Biochemist: The target is an HTH AsnC-type domain-containing protein, possibly just one domain of it: MNNTDSQILGLLRANARMTITELANTLRISRATVQKRIELMETQGVITGYTIKIQHCLEKDLIRAWMNIRVEGCRASLVIKALRLEPAVQTIHSTNGKWDLLVELHSVDLESFDQTLDRIRNISGISSSETSILLTTYKN

The starting design is a 73-residue minibinder: SIIVEIQMDEDGKRIEVEISDGDGVIFRIIYRRNGEYRALIIKHENSNGKASKRFRRIRLAILRLLLELERAA

The two are predicted to dock like this:
């Protein structure tokens, strides 16, 4: 990745609706260069996708949570494999210390969320878990 | 047998519900509020994998009640 790519990414992270012309003008490079670099980053998987943020109250039935997981012995690979199959699991991270894995969960409603908790706690190799349901967001 | 323990402080700032059976704690739900701070936490201990349908319904009912309480606040 060159410096131009990093600058384009920084601008798009702040505002993904910036046009090719706006990016080019800001960086003082040609529109053709911006378009080429963006297309290349998309093709190479440097840019993996685009998304939107919406007002939290418009998603009031959505349950968002983080789950800490403690894994017995050397069963982490099996647990991760099972977690990847869960639709509600957005991200899976290894952590250091008391917990072994940190998992981000999104469910469309409480009943779906509870079913996800049940399936996860039944995964062989999990000794304990602690799930924090996200209530108030103070900074996005 | 099923044991349900509910602990609540005098100001209602912390509610803790613990569900256990003869083999130990199945799950624990903790709701805390202190000013603008809010937390809802579900803890599962050991690999006590399967709970009866009753345990699941109890957990869901408690979560629903606590979320309604949080939304009304």
């Amino acid at each position: 990745m060159n410096n131009t790519d990093s600058q384009i990414l920084g601008l798009l992270r702040a505002n993904a609706r910036m046009t090719i012309t706006e990016l080019a003008n800001t960086l003082r490079i040609s529109r053709a260069t911006v378009q080429k670099r963006i297309e290349l980053m998309e093709t190479q998987g440097v840019i993996t996708g685009y998304t939107i943020k919406i007002q939290h109250c418009l998603e009031k039935d959505l349950i968002r949570a983080w789950m800490n997981i403690r894994v017995e012995g050397c069963r982490a690979s099996l647990v991760i494999k099972a977690l990847r199959l869960e639709p509600a699991v957005q991200t899976i991270h290894s952590t250091n210390g008391k917990w072994d894995l940190l998992v981000e969960l999104h469910s469309v409603d409480l009943e779906s969320f509870d079913q996800t908790l049940d399936r996860i706690r039944n995964i062989s190799g999990i000794s304990s878990s602690e799930t924090s349901i996200l209530l108030t967001t103070y900074k996005n | 047998s099923i044991i349900v323990e509910i602990q609540m402080d005098e100001d209602g700032k912390r509610i803790e519900v613990e569900i256990s059976d003869g083999d130990g704690v199945i799950f624990r739900i903790i709701y805390r509020r202190n000013g603008e701070y809010r937390a809802l936490i579900i803890k599962h201990e050991n690999s006590n994998g399967k709970a009866s349908k009753r345990f699941r319904r109890i957990r869901l009912a408690i979560l629903r009640l606590l979320l309604e309480l949080e939304r009304a606040a």

What does the site look like?

Structural biologist: The target offers a strand, S127 to I133, and a helical face running from L110 to N122. The binder's fourth strand pairs with that strand, while its helix meets L110 and the acidic E111, D114 and D118. Mutations are always in the binder, and residues numbered above 100 are always the target's. All structures and outcomes here are computed, with no measurements behind them. Each trial is compared with the template, the best design so far.

Biochemist: In which direction does H44I/N48K push predicted binding?

Structural biologist: Upward, and this becomes the template. I44 keeps the histidine's contact with R121 and its backbone pairing with S129. N48 only grazed R121, whereas K48 hydrogen-bonds to the backbone of R121, I123 and I126 and rests against N122. Lysine's long reach probably lets it cap the end of the target's helix, though the two mutations share the credit.

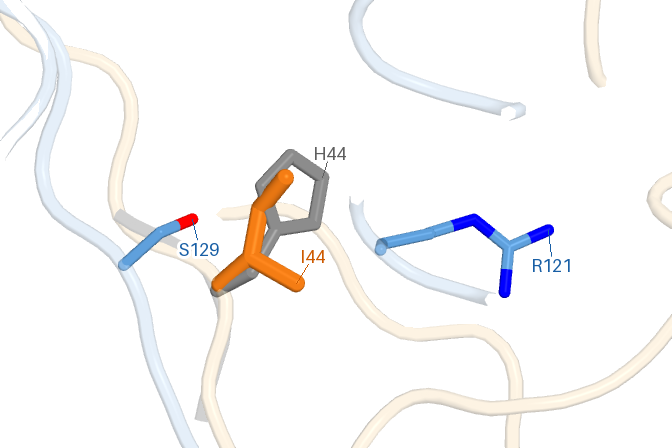
H44I beside target R121 and S129, with the old side chain gray, the new one orange and target residues blue. In every panel, a dashed line is a polar contact in that particular model; the discussion ignores those that don't recur across predictions.

Biochemist: What does E45F/S47T do to predicted affinity?

Structural biologist: Reduces it sharply. E45 lay against S128, but F45 finds no lasting partner, and T47 loses the serine's backbone hydrogen bond to R121. N46 also unpairs from S127, and K48 releases the R121 and I126 backbone, suggesting that the whole loop is disturbed.

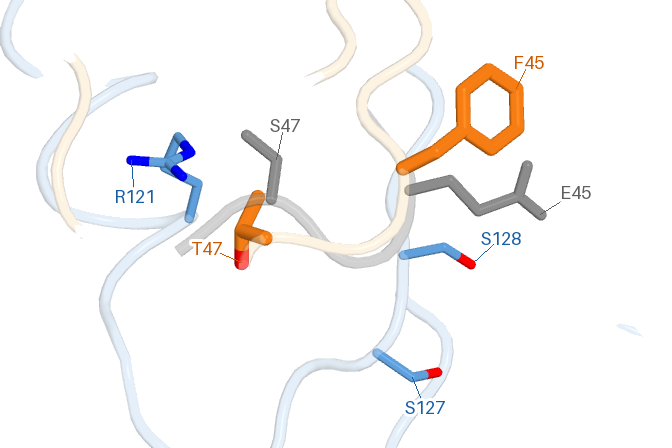
E45F and S47T with target R121, S127 and S128.

Biochemist: Would you class I44Y/G49Y/A51Q as enhancing, reducing or neutral?

Structural biologist: Strongly affinity-reducing, by prediction. Y44 keeps the isoleucine's contacts and Q51 reaches R121, but Y49 loses the glycine's backbone bond to N122. The binder's F27 leaves R121, and I42 leaves L117. The larger side chains may crowd this corner.

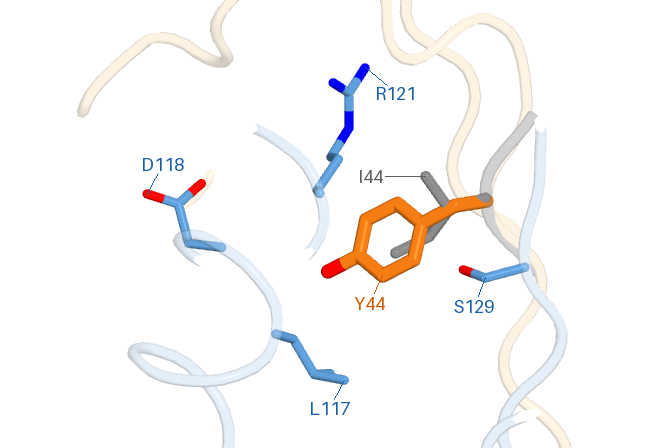
I44Y among target L117, D118, R121 and S129.

Biochemist: If I introduce R56E/L60W, does predicted binding go down?

Structural biologist: Yes, steeply. R56 hardly reached D114 or D118, but E56 puts a negative charge near D118, which should repel it. W60 touches E111 and D114, giving up the leucine's hydrophobic contact with L110. K48 loses backbone bonds too.

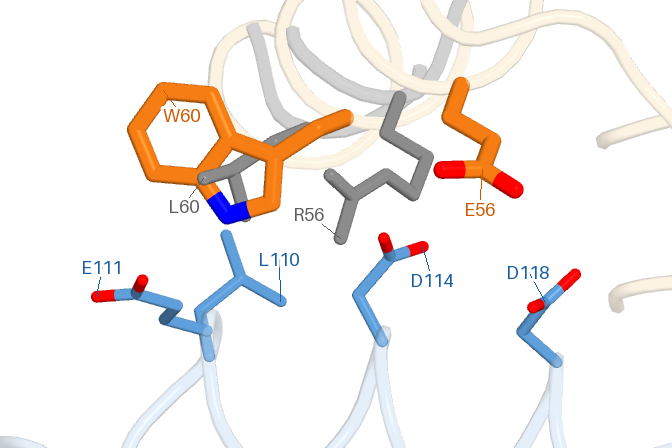
R56E and L60W facing target L110, E111, D114 and D118.

Biochemist: Which way does I44Y/S47T move the prediction?

Structural biologist: Far downward. Both new residues keep their predecessors' contacts, Y44 with R121 and S129 and T47 with R121, so these explain little. F27 again loses R121, hinting that tyrosine at 44 displaces a neighbor.

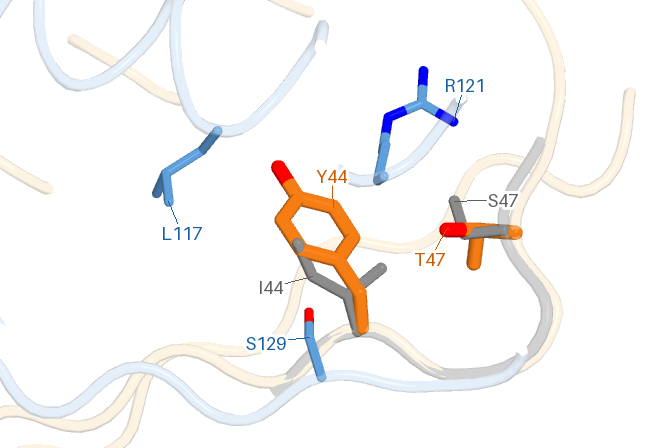
I44Y and S47T near target L117, R121 and S129.

Biochemist: What happens to modelled affinity with N46L/R64T?

Structural biologist: It falls a long way. L46 stays paired with S127 and adds packing against I126 and S127, but K48 loses its bonds to R121 and I126. The shorter T64 scarcely reaches L110, which the arginine covered. The new hydrophobic contact apparently cannot offset those losses.

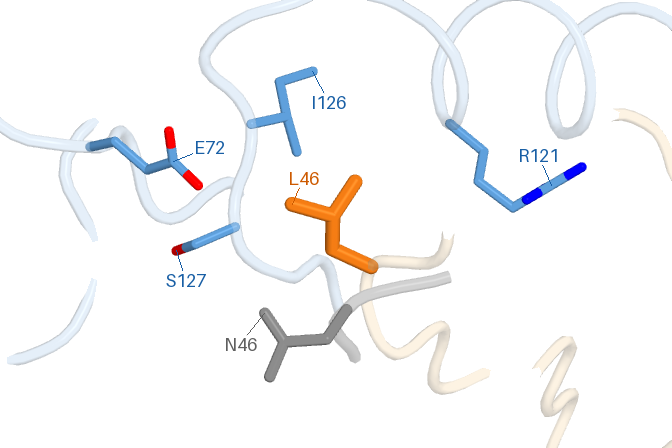
N46L with target R121, I126 and S127.

Biochemist: How would you classify E36R/E45F?

Structural biologist: As strongly affinity-reducing in the model. R36 keeps the backbone bond to Y138, which needs no particular charge. F45 gives up S128 and only brushes S127, and again the N46 bond to S127 and the K48 bond to R121 disappear. A new salt bridge from R56 to D114 does not rescue it.

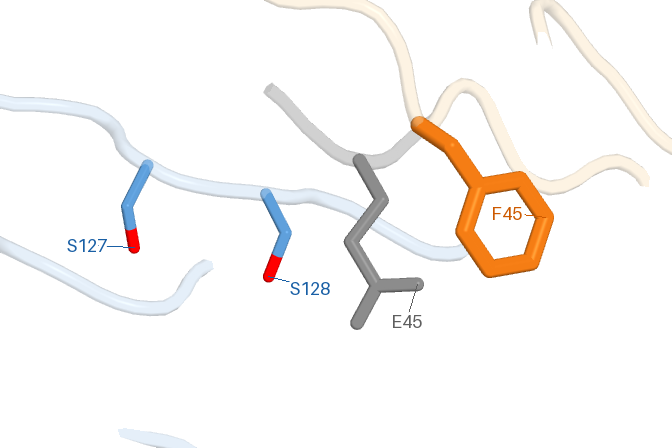
E45F beside target S127 and S128.

Biochemist: Does I42V/A51I/R59L lower predicted binding?

Structural biologist: Yes, it drops. V42 still pairs with T131 but no longer reaches F113 or L117, and L59 gives up the arginine's salt bridges to D114 and D118. I51 gains contact with R121, yet losing both hydrophobic packing and charge pairing probably outweighs that.

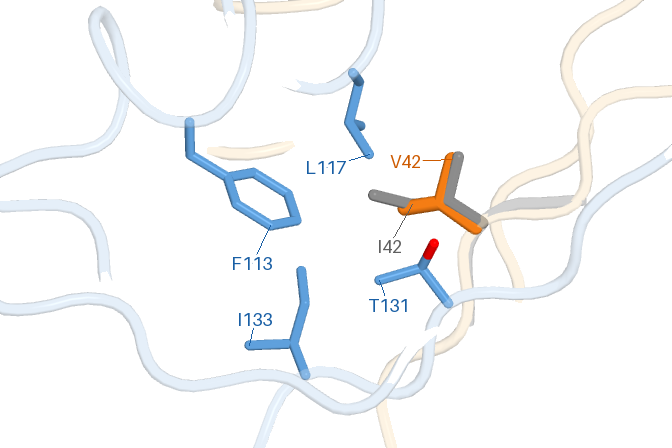
I42V with target F113, L117, T131 and I133.

Biochemist: Where does V25W/I44T send computed binding?

Structural biologist: Sharply downward. W25 reaches R121, which the valine only skimmed, but T44 loses that contact and retains just the S129 pairing. F27 leaves R121 and N46 unpairs from S127. Threonine may be too small and polar to cover the arginine's hydrocarbon stem, or the tryptophan may intrude.

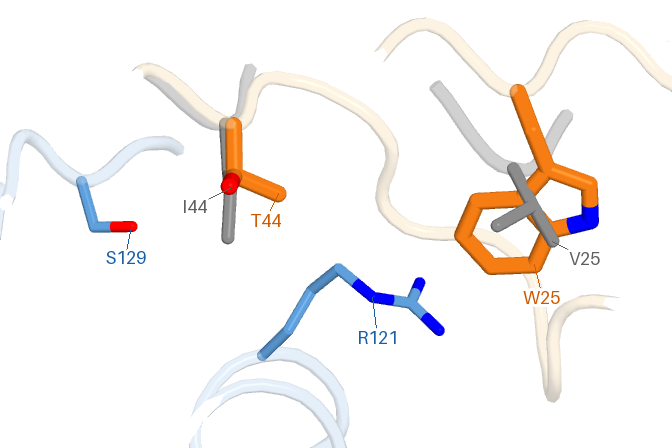
V25W and I44T around target R121 and S129.

Biochemist: What does L40V/E70V do to expected affinity?

Structural biologist: Leaves it about the same, so the template stays. V40 keeps the backbone pairing with I133 but loses side-chain contact with I133 and L135. V70 touches L135 as the glutamate did, and the binder's L67 picks up I133, perhaps compensating.

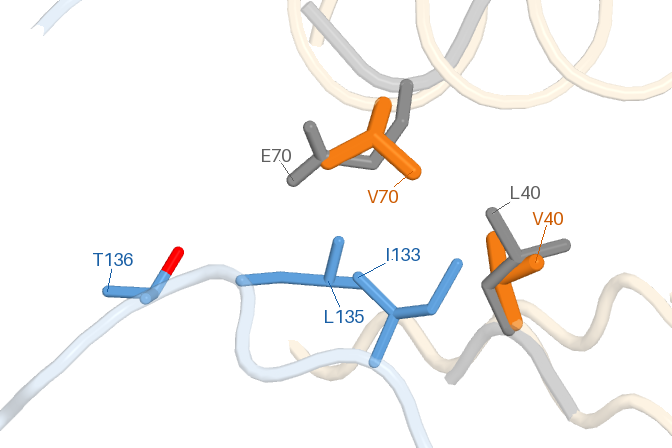
L40V and E70V near target I133, L135 and T136.

Biochemist: Is I42Q/R71W enhancing, reducing or neutral?

Structural biologist: Predicted to be strongly reducing. Q42 holds the T131 pairing but loses F113 and L117, a greasy patch ill suited to a polar amide. R71 had only a marginal contact with the target's K60, and W71 has no stable one, so I suspect position 42. Loop bonds from N46 and K48 also go.

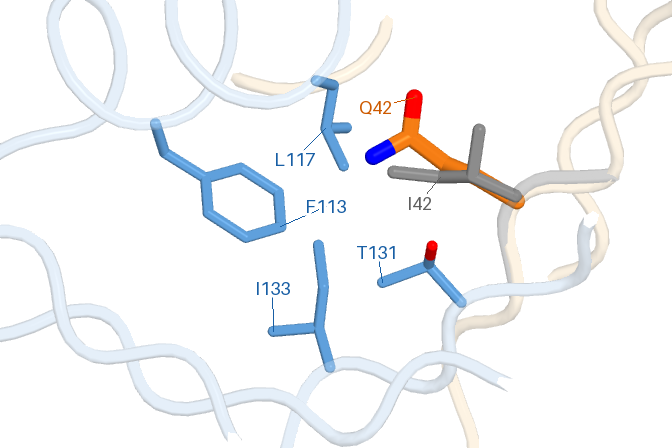
I42Q facing target F113, L117, T131 and I133.

Biochemist: With I42Q/K48L, does modelled binding go down?

Structural biologist: Yes, heavily, and the binder shifts on the target. Q42 again loses F113 and L117. Leucine has no amino group to offer the backbone of R121, I123 and I126, and L48 makes no lasting contact. New contacts from the binder's S52, K53 and R56 do not make up the difference.

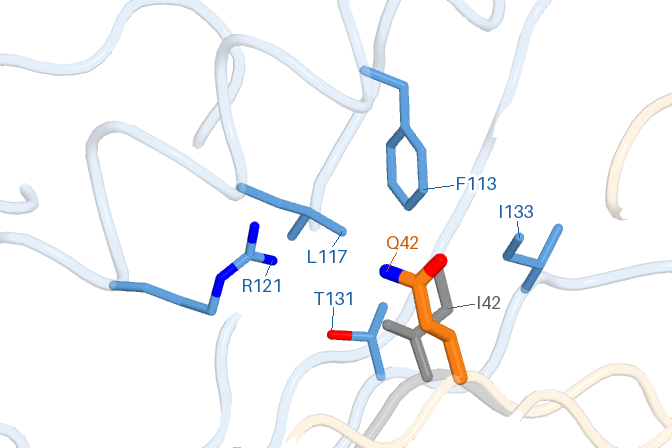
I42Q with target F113, L117, R121, T131 and I133.

Biochemist: In which direction does E36Q/L60V push the prediction?

Structural biologist: Essentially nowhere, and the template is unchanged. Q36 retains the backbone bond to Y138. V60 keeps L110 and E111 and adds D114, while R64 gains a salt bridge to E111. Unlike tryptophan, a smaller aliphatic residue seems to preserve the fit against L110.

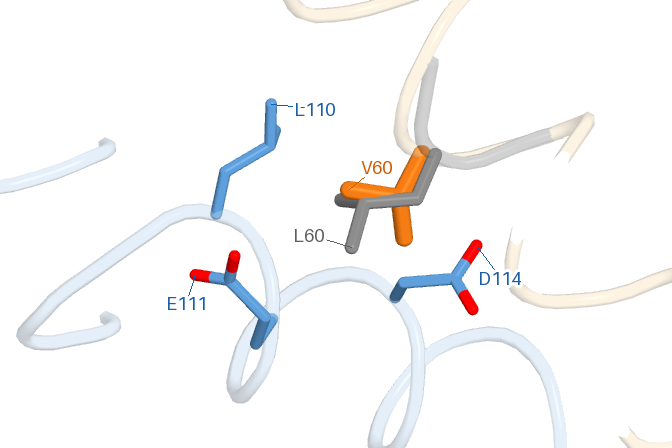
L60V against target L110, E111 and D114.

Biochemist: What is the predicted effect of E36F/E45S on affinity?

Structural biologist: It reduces it. F36 loses the bond to Y138, and S45 makes only glancing contact where the glutamate lay against S128. R38 gains a hydrogen bond to T136, but K48 loses R121 and I126 backbone bonds and L67 leaves L110. Either mutation could be responsible.

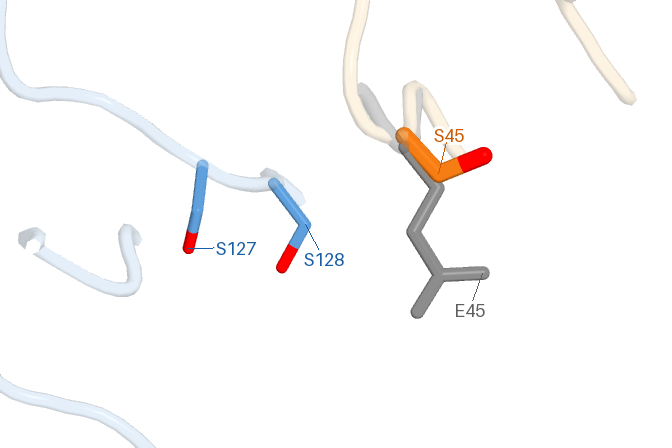
E45S beside target S127 and S128.

Biochemist: How do you classify G22D/I26A/E70W?

Structural biologist: Affinity-enhancing in the model, and it becomes the template. W70 keeps the contact with L135 and adds a hydrogen bond to T136, while I42 gains I133. Tryptophan offers both a broad nonpolar face and a ring NH, which may suit this spot better than glutamate or valine. Positions 22 and 26 have no steady target contact before or after, but could contribute through the fold.

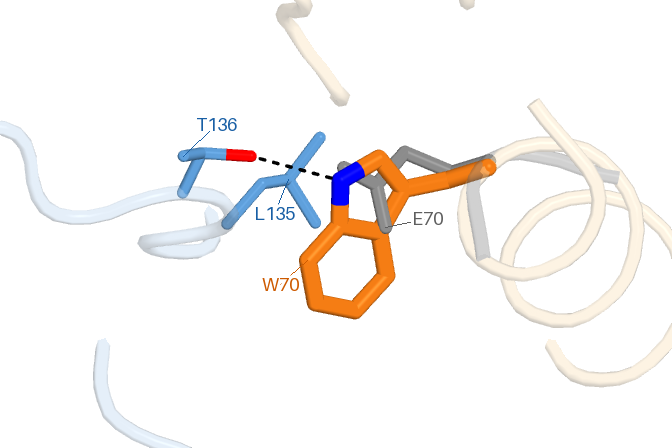
E70W with target L135 and T136.

Biochemist: If I add N46Q/A51E, does predicted binding go down?

Structural biologist: Yes, it drops. Q46 loses the backbone pairing with S127. Where alanine made little contact, E51 forms a salt bridge with R121, but it also sits near D114 and D118, and R59 loses its bridge to D118. The acidic surroundings may cost more than the new pair provides.

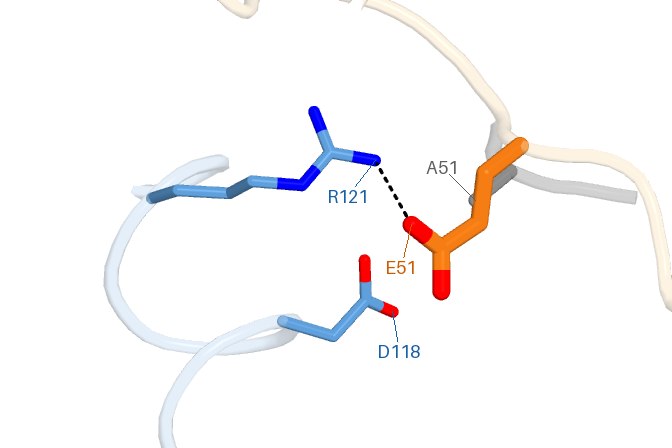
A51E near target D118 and R121.

Biochemist: Which way does N34D/E45F move computed binding?

Structural biologist: Far downward. Position 34 has no steady target contact either way, and position 45 touches only lightly with either residue. Yet F27, S47 and K48 all lose interactions with R121. Every F45 variant loosens this loop, so the effect is probably indirect.

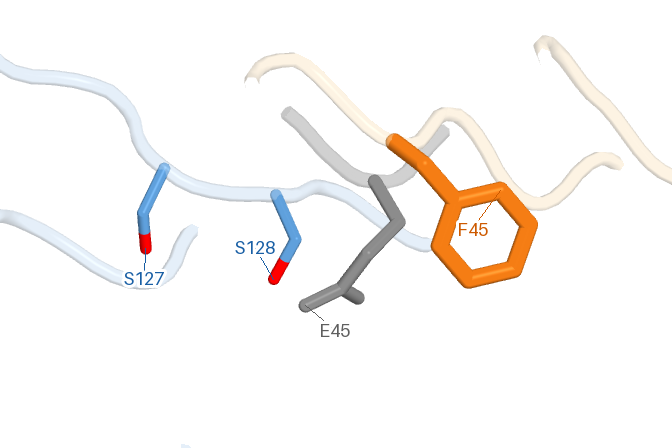
E45F next to target S127 and S128.

Biochemist: Which design is best overall?

Structural biologist: The one carrying H44I/N48K and G22D/I26A/E70W. It is predicted to bind far better than the start, with a confidently modelled interface: SIIVEIQMDEDGKRIEVEISDDDGVAFRIIYRRNGEYRALIIKIENSKGKASKRFRRIRLAILRLLLELWRAA

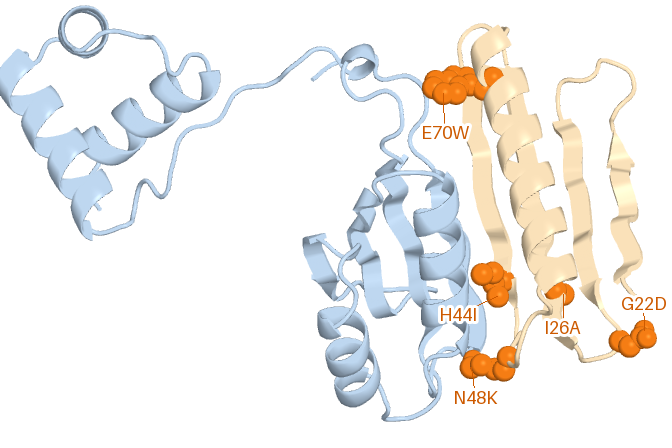
The final complex, with the target pale blue, the binder pale orange and side chains that differ from the start as orange spheres.

Biochemist: So what does this target want from a binder?

Structural biologist: The predictions favor a strand whose positions 40, 42, 44 and 46 pair with I133, T131, S129 and S127. They favor isoleucine at 42 to reach F113 and L117, and isoleucine at 44, alongside F27, against R121. In the following loop, S47 and G49 bond through their backbones, and lysine at 48 reaches the target's backbone at the end of its helix.

On the binder's helix, they favor R59 opposite D114 and D118, aliphatic residues at 60, 63 and 67 with R64 around L110, and tryptophan at 70 by L135 and T136. Valine appears tolerable at 40 and 60, as does glutamine at 36.

Since the mutations came in groups, the warnings are inferences. The predictions disfavor smaller or polar residues at 42, tyrosine or threonine at 44, replacing E45 or N46, a bulky ring at 60, and negative charge near D114 and D118. A new contact elsewhere is a poor trade if it loosens the loop around R121.